The target is a gamma-glutamylcyclotransferase AIG2-like domain-containing protein from unclassified Candidatus Bathyarchaeota.

Target sequence: MGFMLYFSYGSFLDSETLKRHCPKAIYKGMAMLPNWEVQFNFLSRTYAGGVTGIEPAAAKLVRGVLYEVNDEELLHLDSIEGVSEGIYYRQTIYVVNELGKAVKAATYRTTNPKGPFKPTKRYVGLMIKGAKEHGLDNDYVKELEAIETVD

Starting binder sequence: MKKKLSKKERVKLAREIVKVLKESIGQGKTVFKKFYKLAKKYNISLEEFFATLGLAWPYLDPEAREFVKKYLK

Every structure and outcome here reflects a computational prediction of the interface, and none was measured in a laboratory.

Round 1 combined F50Y, W57F and F67Y, and came out behind the starting design in the prediction. On binder helix 3, F50 had rested against the target's M32, L61 and V96, and tyrosine added P34. The other two positions had lacked consistent contacts. Now F57 met the target's P34, Y94, V96 and A102, while Y67, on helix 4, hydrogen-bonded to its W36 and lay against I93 and Y94. These gains did not explain the setback, and the swaps were dropped.

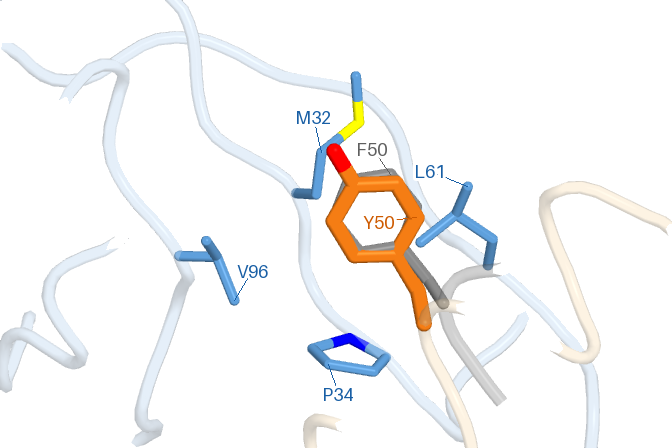
F50Y is shown with the old side chain in gray, the new one in orange and the target's M32, P34, L61 and V96 in blue. Each close-up shows one of several predicted models, with close polar atoms joined by dashes; the description keeps to bonds found in a majority of the models.

In round 2, E47L, F50I and Y71H together were predicted to be strongly deleterious. The binder could no longer be placed reliably on the target. The swaps had removed the salt bridge from binder E47 to target R63, taken away the ring of F50 and altered Y71, which had no regular partner. Their separate effects could not be told apart.

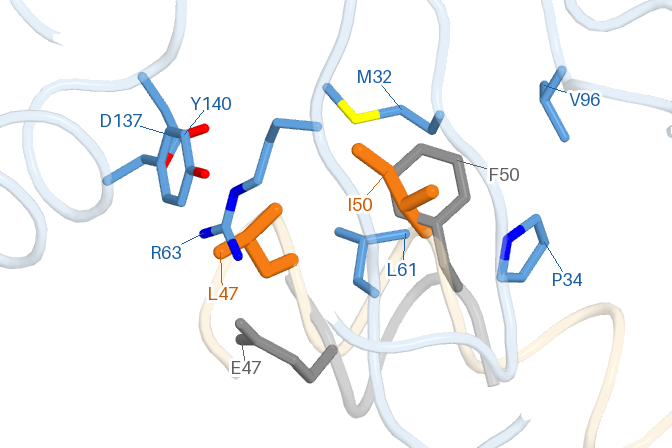
E47L and F50I are shown near target M32, P34, L61, R63 and V96, with the variant laid onto the earlier design's pose.

The swaps K2Y, T30S and E47P came out ahead in the prediction in round 3. Near the binder's N-terminus, K2 had only brushed the target's D139, whereas tyrosine hydrogen-bonded to it. In a binder loop, S30 kept threonine's contact with target E98 and added a hydrogen bond. P47 stayed against the target's K60 and L61, giving up the salt bridge to R63 but also removing a negative charge from beside E143. Any of these might have helped, and all three were carried forward in the best design so far.

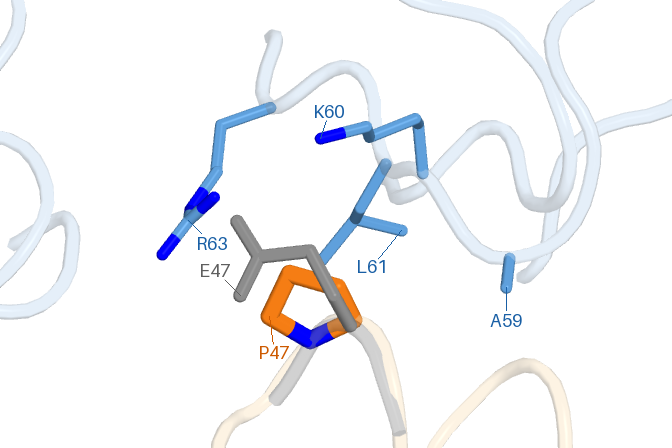
E47P is shown beside target A59, K60, L61 and R63.

Round 4 tried P47Y alone, which fell far behind in the prediction. Where proline had fitted against the target's K60 and L61, tyrosine left the binder without a dependable placement. The large ring may have been too much for that spot, and proline stayed.

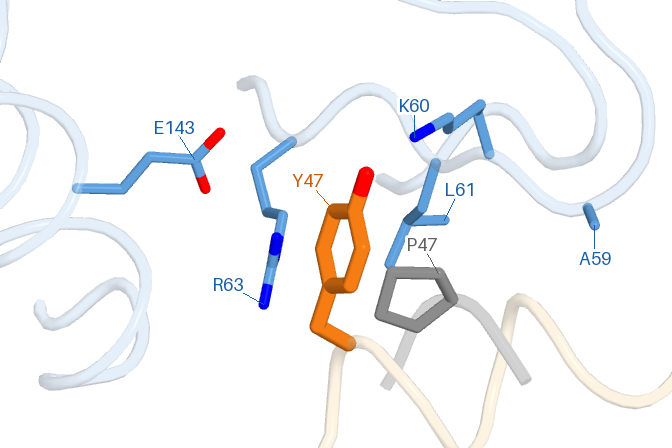
P47Y is shown with target A59, K60, L61, R63 and E143.

G54A, in round 5, was predicted to be beneficial. The glycine on binder helix 3 had made no lasting contact, but alanine's methyl group reached the target's P34. Binder W57 also settled against target P34 and Y94, and binder S30 gained a hydrogen bond to the backbone of target E98. Alanine probably filled a small nonpolar gap, and it may have steadied the helix, since it favors helical structure more than glycine does. The swap joined the best design so far.

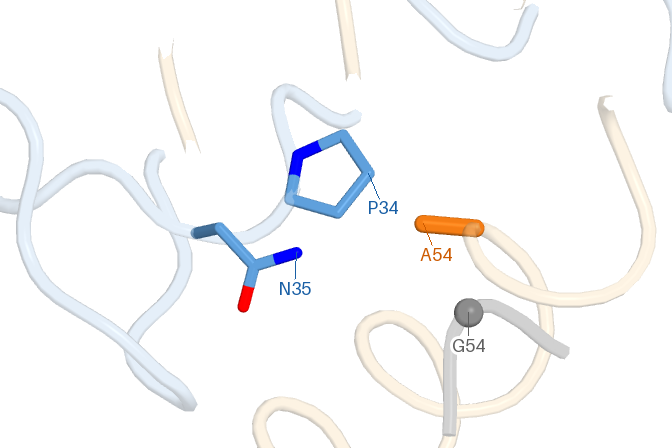
G54A is shown next to target P34 and N35.

Round 6 brought V31A, A51M and F67H, a set predicted to be strongly deleterious. On binder helix 2, A31 preserved valine's backbone hydrogen bond to target E98 and its contact with L99. M51 met the target's A59, as alanine had. The clearest change was at binder F67, which in the best design so far lay across the target's L33, W36, I93 and Y94. Histidine held only I93 and Y94. A smaller, more polar ring may have covered this hydrophobic patch poorly, though the other swaps could have contributed.

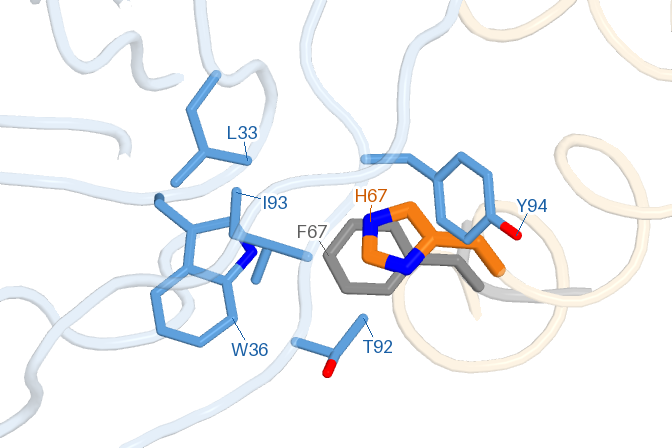
F67H is shown with target L33, W36, T92, I93 and Y94.

With Y36E, L53V and P58M, round 7 came out behind in the prediction. Binder Y36, on helix 2, had grazed the target's M32, and glutamate found no consistent partner. On helix 3, V53 kept leucine's contact with target V96, while position 58 stayed off the target with either residue. Farther away, binder F67 left the target's L33 and W36 and picked up T92, suggesting an indirect effect on how the binder sat.

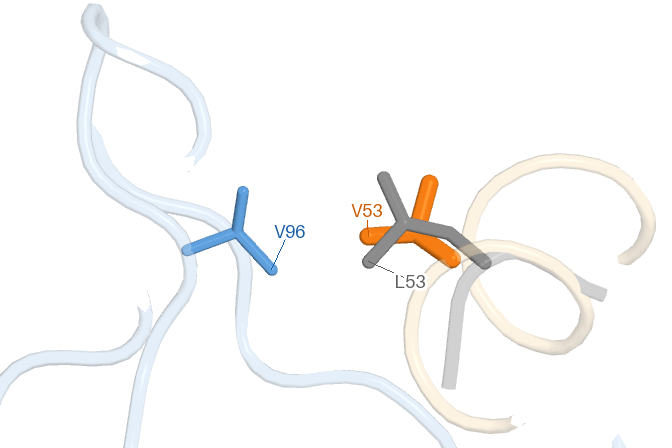
L53V is shown beside target V96.

Round 8 isolated Y36E, and it too was predicted to be deleterious. The slight touch on target M32 gave way to an equally slight one on D137. Binder F32 gained contacts, but binder S30 lost its bond to the target's E98 backbone, F35 left target G100, and L53 left target V96. Tyrosine may have supported the binder's own packing, or glutamate may have been unwelcome near an acidic target residue. Either way, a position at the fringe of the interface mattered.

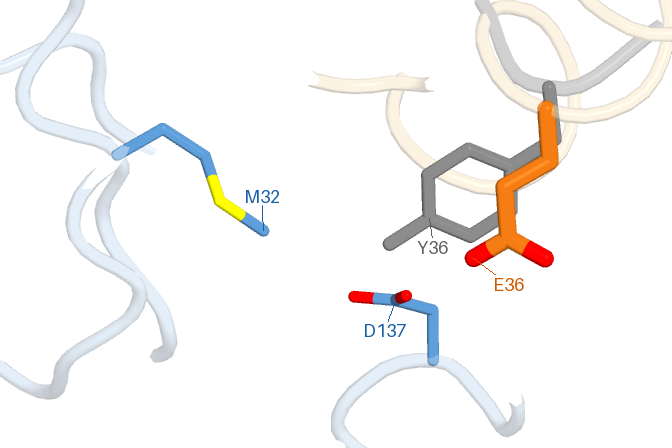
Y36E is shown with target M32 and D137.

In round 9, the prediction put R15K, S30N and P47E behind the best design so far. Position 15, on binder helix 1, had no regular target contact before or after. N30 still hydrogen-bonded to target E98 but lacked serine's bond to that residue's backbone. E47 restored the salt bridge to the target's R63, along with the like charge near E143. Either of those last two swaps offered a plausible cost.

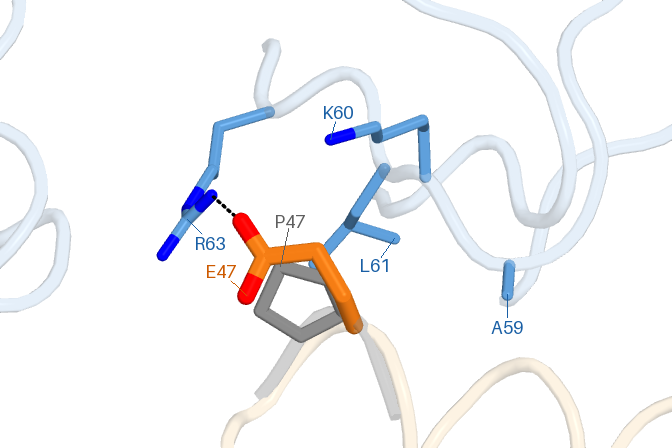
P47E is shown with target A59, K60, L61 and R63.

L72T was predicted to be neutral in round 10. Threonine, near the end of binder helix 4, touched the target's N35 just as leucine had, suggesting that this polar neighbor did not need a large hydrophobic partner. Binder W57 lost target P34 and Y94, and binder Y71 lost a hydrogen bond to target Q91, without a clear penalty. Leucine was retained.

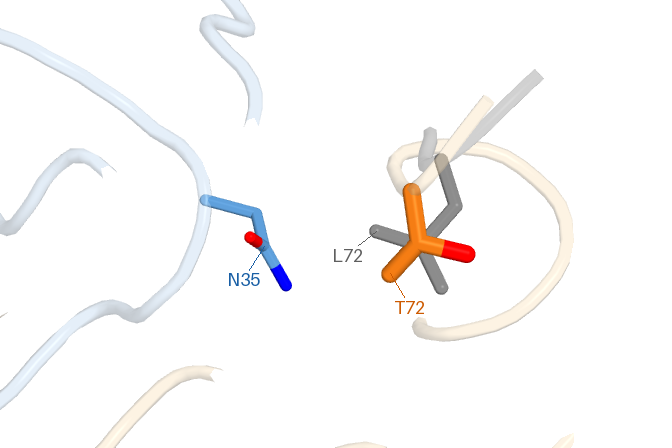
L72T is shown beside target N35.

F32Q, F50V and A64E made up round 11 and came out far behind in the prediction. No convincing arrangement of the complex emerged. Binder F32 had covered the target's M30, M32, N97 and E98, binder F50 had covered M32, P34, L61 and V96, and binder A64 had sat against Y94. Removing both rings around target M32 probably stripped away much hydrophobic contact, while glutamate put bulk and charge where a methyl group had been. No single swap could be blamed.

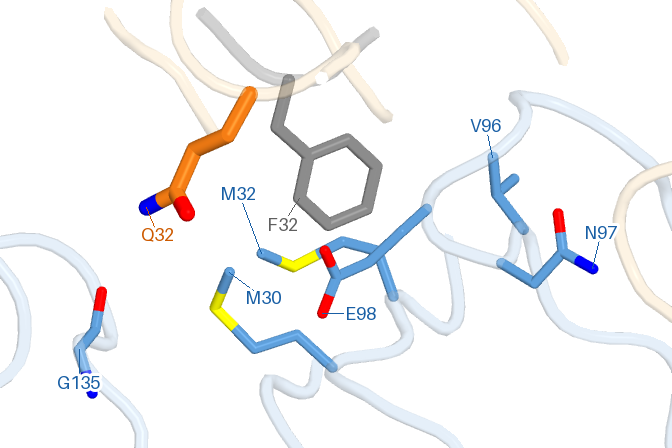
F32Q is shown near target M30, M32, V96, N97 and E98, with the variant laid onto the earlier design's pose.

Round 12 introduced S30G, A51V and F67S, which were predicted to be strongly deleterious. Glycine lost serine's hydrogen bonds to target E98 and only skimmed E98 and L99. V51 still met target A59, but S67 kept just Y94 from the patch that phenylalanine had covered. Binder D61, K70 and Y71 formed new hydrogen bonds, while binder E63 and Y71 lost old ones to target Y94 and Q91. The new bonds apparently could not make up for what was lost.

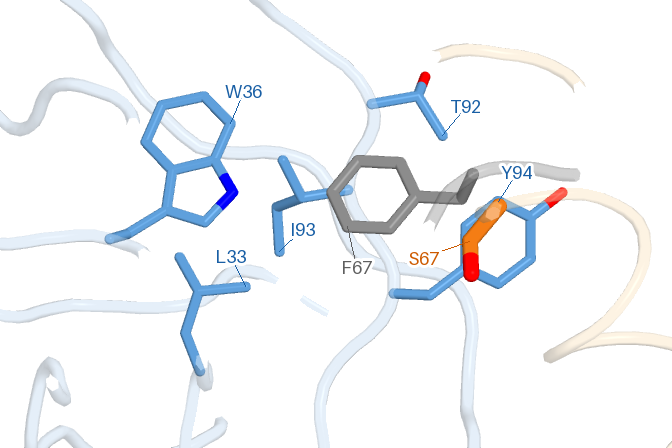
F67S is shown with target L33, W36, T92, I93 and Y94.

For round 13, the swaps were L53A, W57L and D61N, and the design came out behind in the prediction. A53 no longer reached target V96. Binder W57 had spread over the target's P34, Y94, V95, V96 and A102, of which leucine retained V96 and A102. In the following binder loop, N61 turned aspartate's faint contact with target A102 into a hydrogen bond to its backbone. Binder F67 also slipped off target L33 and W36. Reduced nonpolar coverage likely outweighed the new bond.

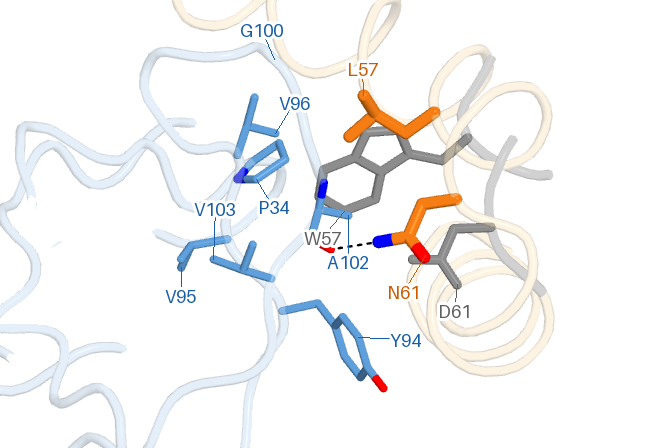
W57L and D61N are shown with target P34, Y94, V95, V96 and A102.

Round 14, with S30I, A64G and F67I, was predicted to be deleterious. I30 touched target E98 but had no hydroxyl to bond with it. G64 lost alanine's contact with target Y94, and I67 reached only Y94, leaving L33, W36 and I93. Binder W57 also came away from target P34, Y94 and V95. Although the swaps were not separated, the contacts suggested that a branched hydrophobic side chain could not span the surface under F67.

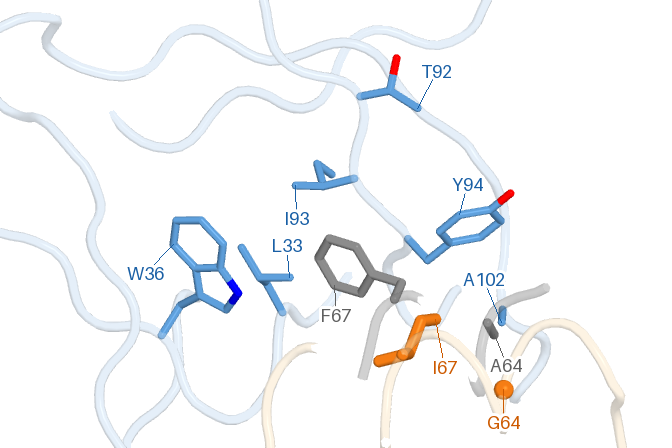
F67I and A64G are shown with target L33, W36, I93, Y94 and A102.

On its own, F50I came out far behind in the prediction in round 15. Phenylalanine had bridged the target's M32, P34, L61 and V96, and with isoleucine the binder's position became uncertain. Both residues are hydrophobic, so the site seemed to need the reach and flat shape of the ring. This swap might have been enough to account for round 2, and it cast suspicion on F50V in round 11.

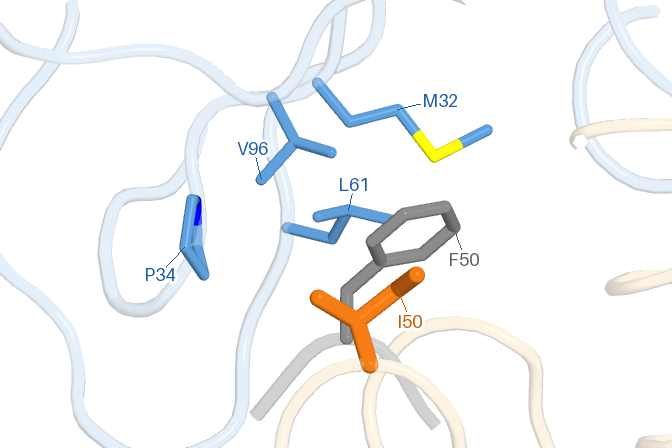
F50I is shown among target M32, P34, L61 and V96.

Round 16 tested G28L, which was predicted to be strongly deleterious. This binder loop position made only glancing contact with target L99, with either residue. Yet the binder moved on the target, and its F35, L53 and A54 lost target G100, V96 and P34, respectively, although F32 and Y71 gained contacts. Glycine can adopt backbone angles that are difficult for leucine, so the loop may have depended on it for its shape.

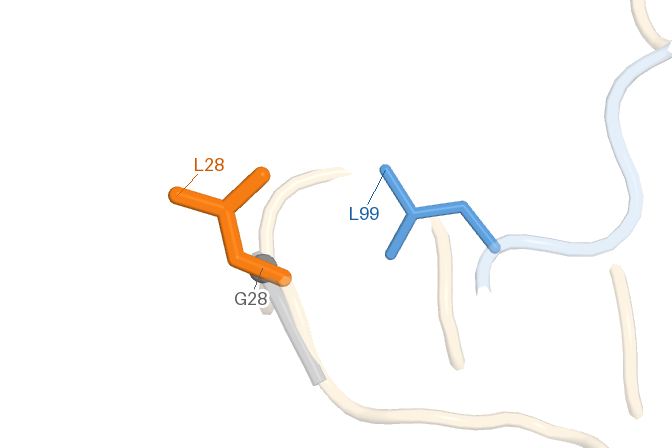
G28L is shown beside target L99.

In round 17, L46F landed far behind in the prediction. Phenylalanine at this helix 3 position touched the target's D137, as leucine had. Elsewhere, binder S30 lost its bond to the target's E98 backbone, F35 left target G100, and W57 left target P34, while binder F32 gained target A31. The local contact did not explain the result, but the larger ring may have nudged the binder out of its fit.

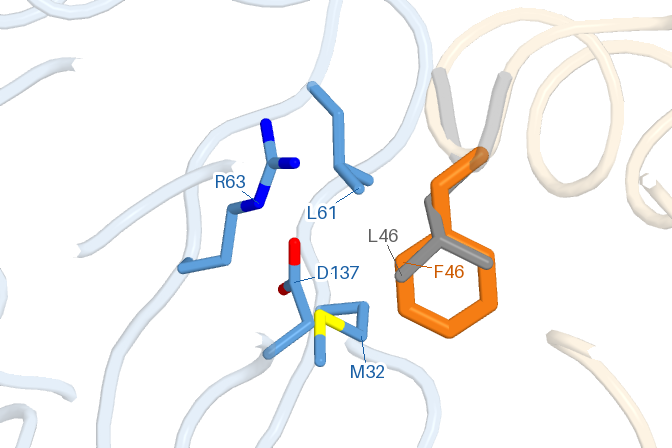
L46F is shown with target M32, L61, R63 and D137.

P47E, tested alone in round 18, was predicted to be deleterious. Proline had nestled against the target's K60, L61 and R63. Glutamate kept K60 and L61 and formed a salt bridge with R63, but it also lay near the target's negatively charged E143, and binder S30 lost its bond to the target's E98 backbone. Repulsion or the loss of proline's compact, rigid shape may have outweighed the salt bridge. This supported a role for E47P in the gain of round 3.

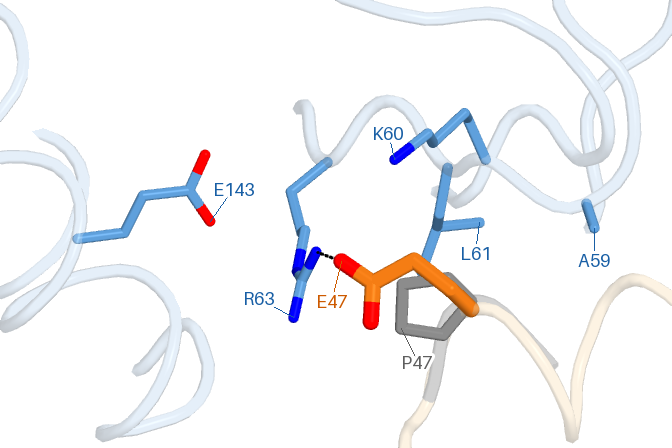
P47E is shown with target A59, K60, L61, R63 and E143.

Round 19 made the single swap F50Y, and the prediction placed it far behind. Tyrosine kept the target's M32, P34 and L61 but lost V96, and the binder changed position. Its A54 and W57 left target P34 and its F35 left target G100, although F32 gained contacts. The added hydroxyl probably suited this nonpolar site poorly. The same swap had accompanied a smaller setback in round 1, but in a different background and with other swaps.

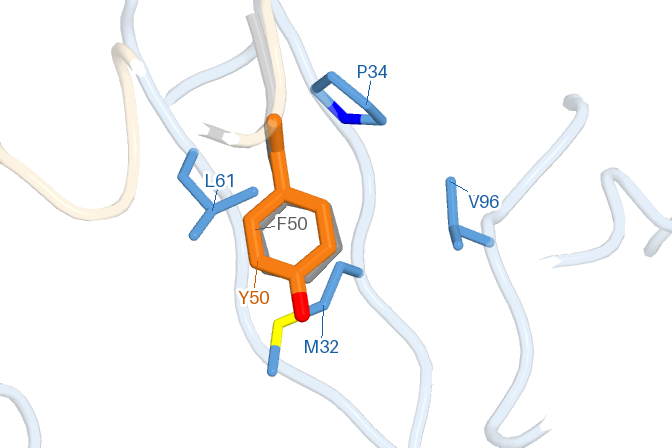
F50Y is shown among target M32, P34, L61 and V96.

The best design overall was the one from round 5, carrying K2Y, T30S, E47P and G54A. It came out far ahead of the starting design in the prediction, with a confidently modelled interface.

Final binder sequence: MYKKLSKKERVKLAREIVKVLKESIGQGKSVFKKFYKLAKKYNISLPEFFATLALAWPYLDPEAREFVKKYLK

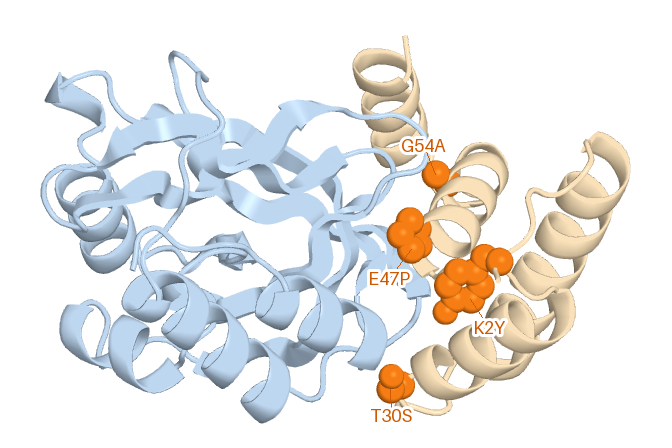
The whole final complex is shown with the target in pale blue, the binder in pale orange and the side chains that differ from the start as orange spheres.

For this target, the predictions favored a binder that covered the largely hydrophobic strand surface with well-fitted rings. The clearest preference was phenylalanine at binder position 50, against target M32, P34, L61 and V96, where both isoleucine and tyrosine carried large penalties. Binder F32 over target M30 and M32, W57 across target P34 and Y94 to V96, and F67 on target L33, W36, I93 and Y94 extended that coverage. Designs that replaced them fell behind, though always with other swaps present.

Around those rings, the predictions favored compact side chains: alanine at binder position 54 against target P34, and proline at 47 against target K60, L61 and R63. With less direct evidence, they favored serine at binder position 30 to hydrogen-bond with target E98, and tyrosine at 2 to do so with target D139. Binder position 72 tolerated either leucine or threonine.

The predictions argued against bulkier rings at binder positions 46 and 47, glutamate at 36 or 47, and leucine in place of the loop glycine at 28. They also gave little reason to pursue a new hydrogen bond or salt bridge at the expense of the surrounding fit.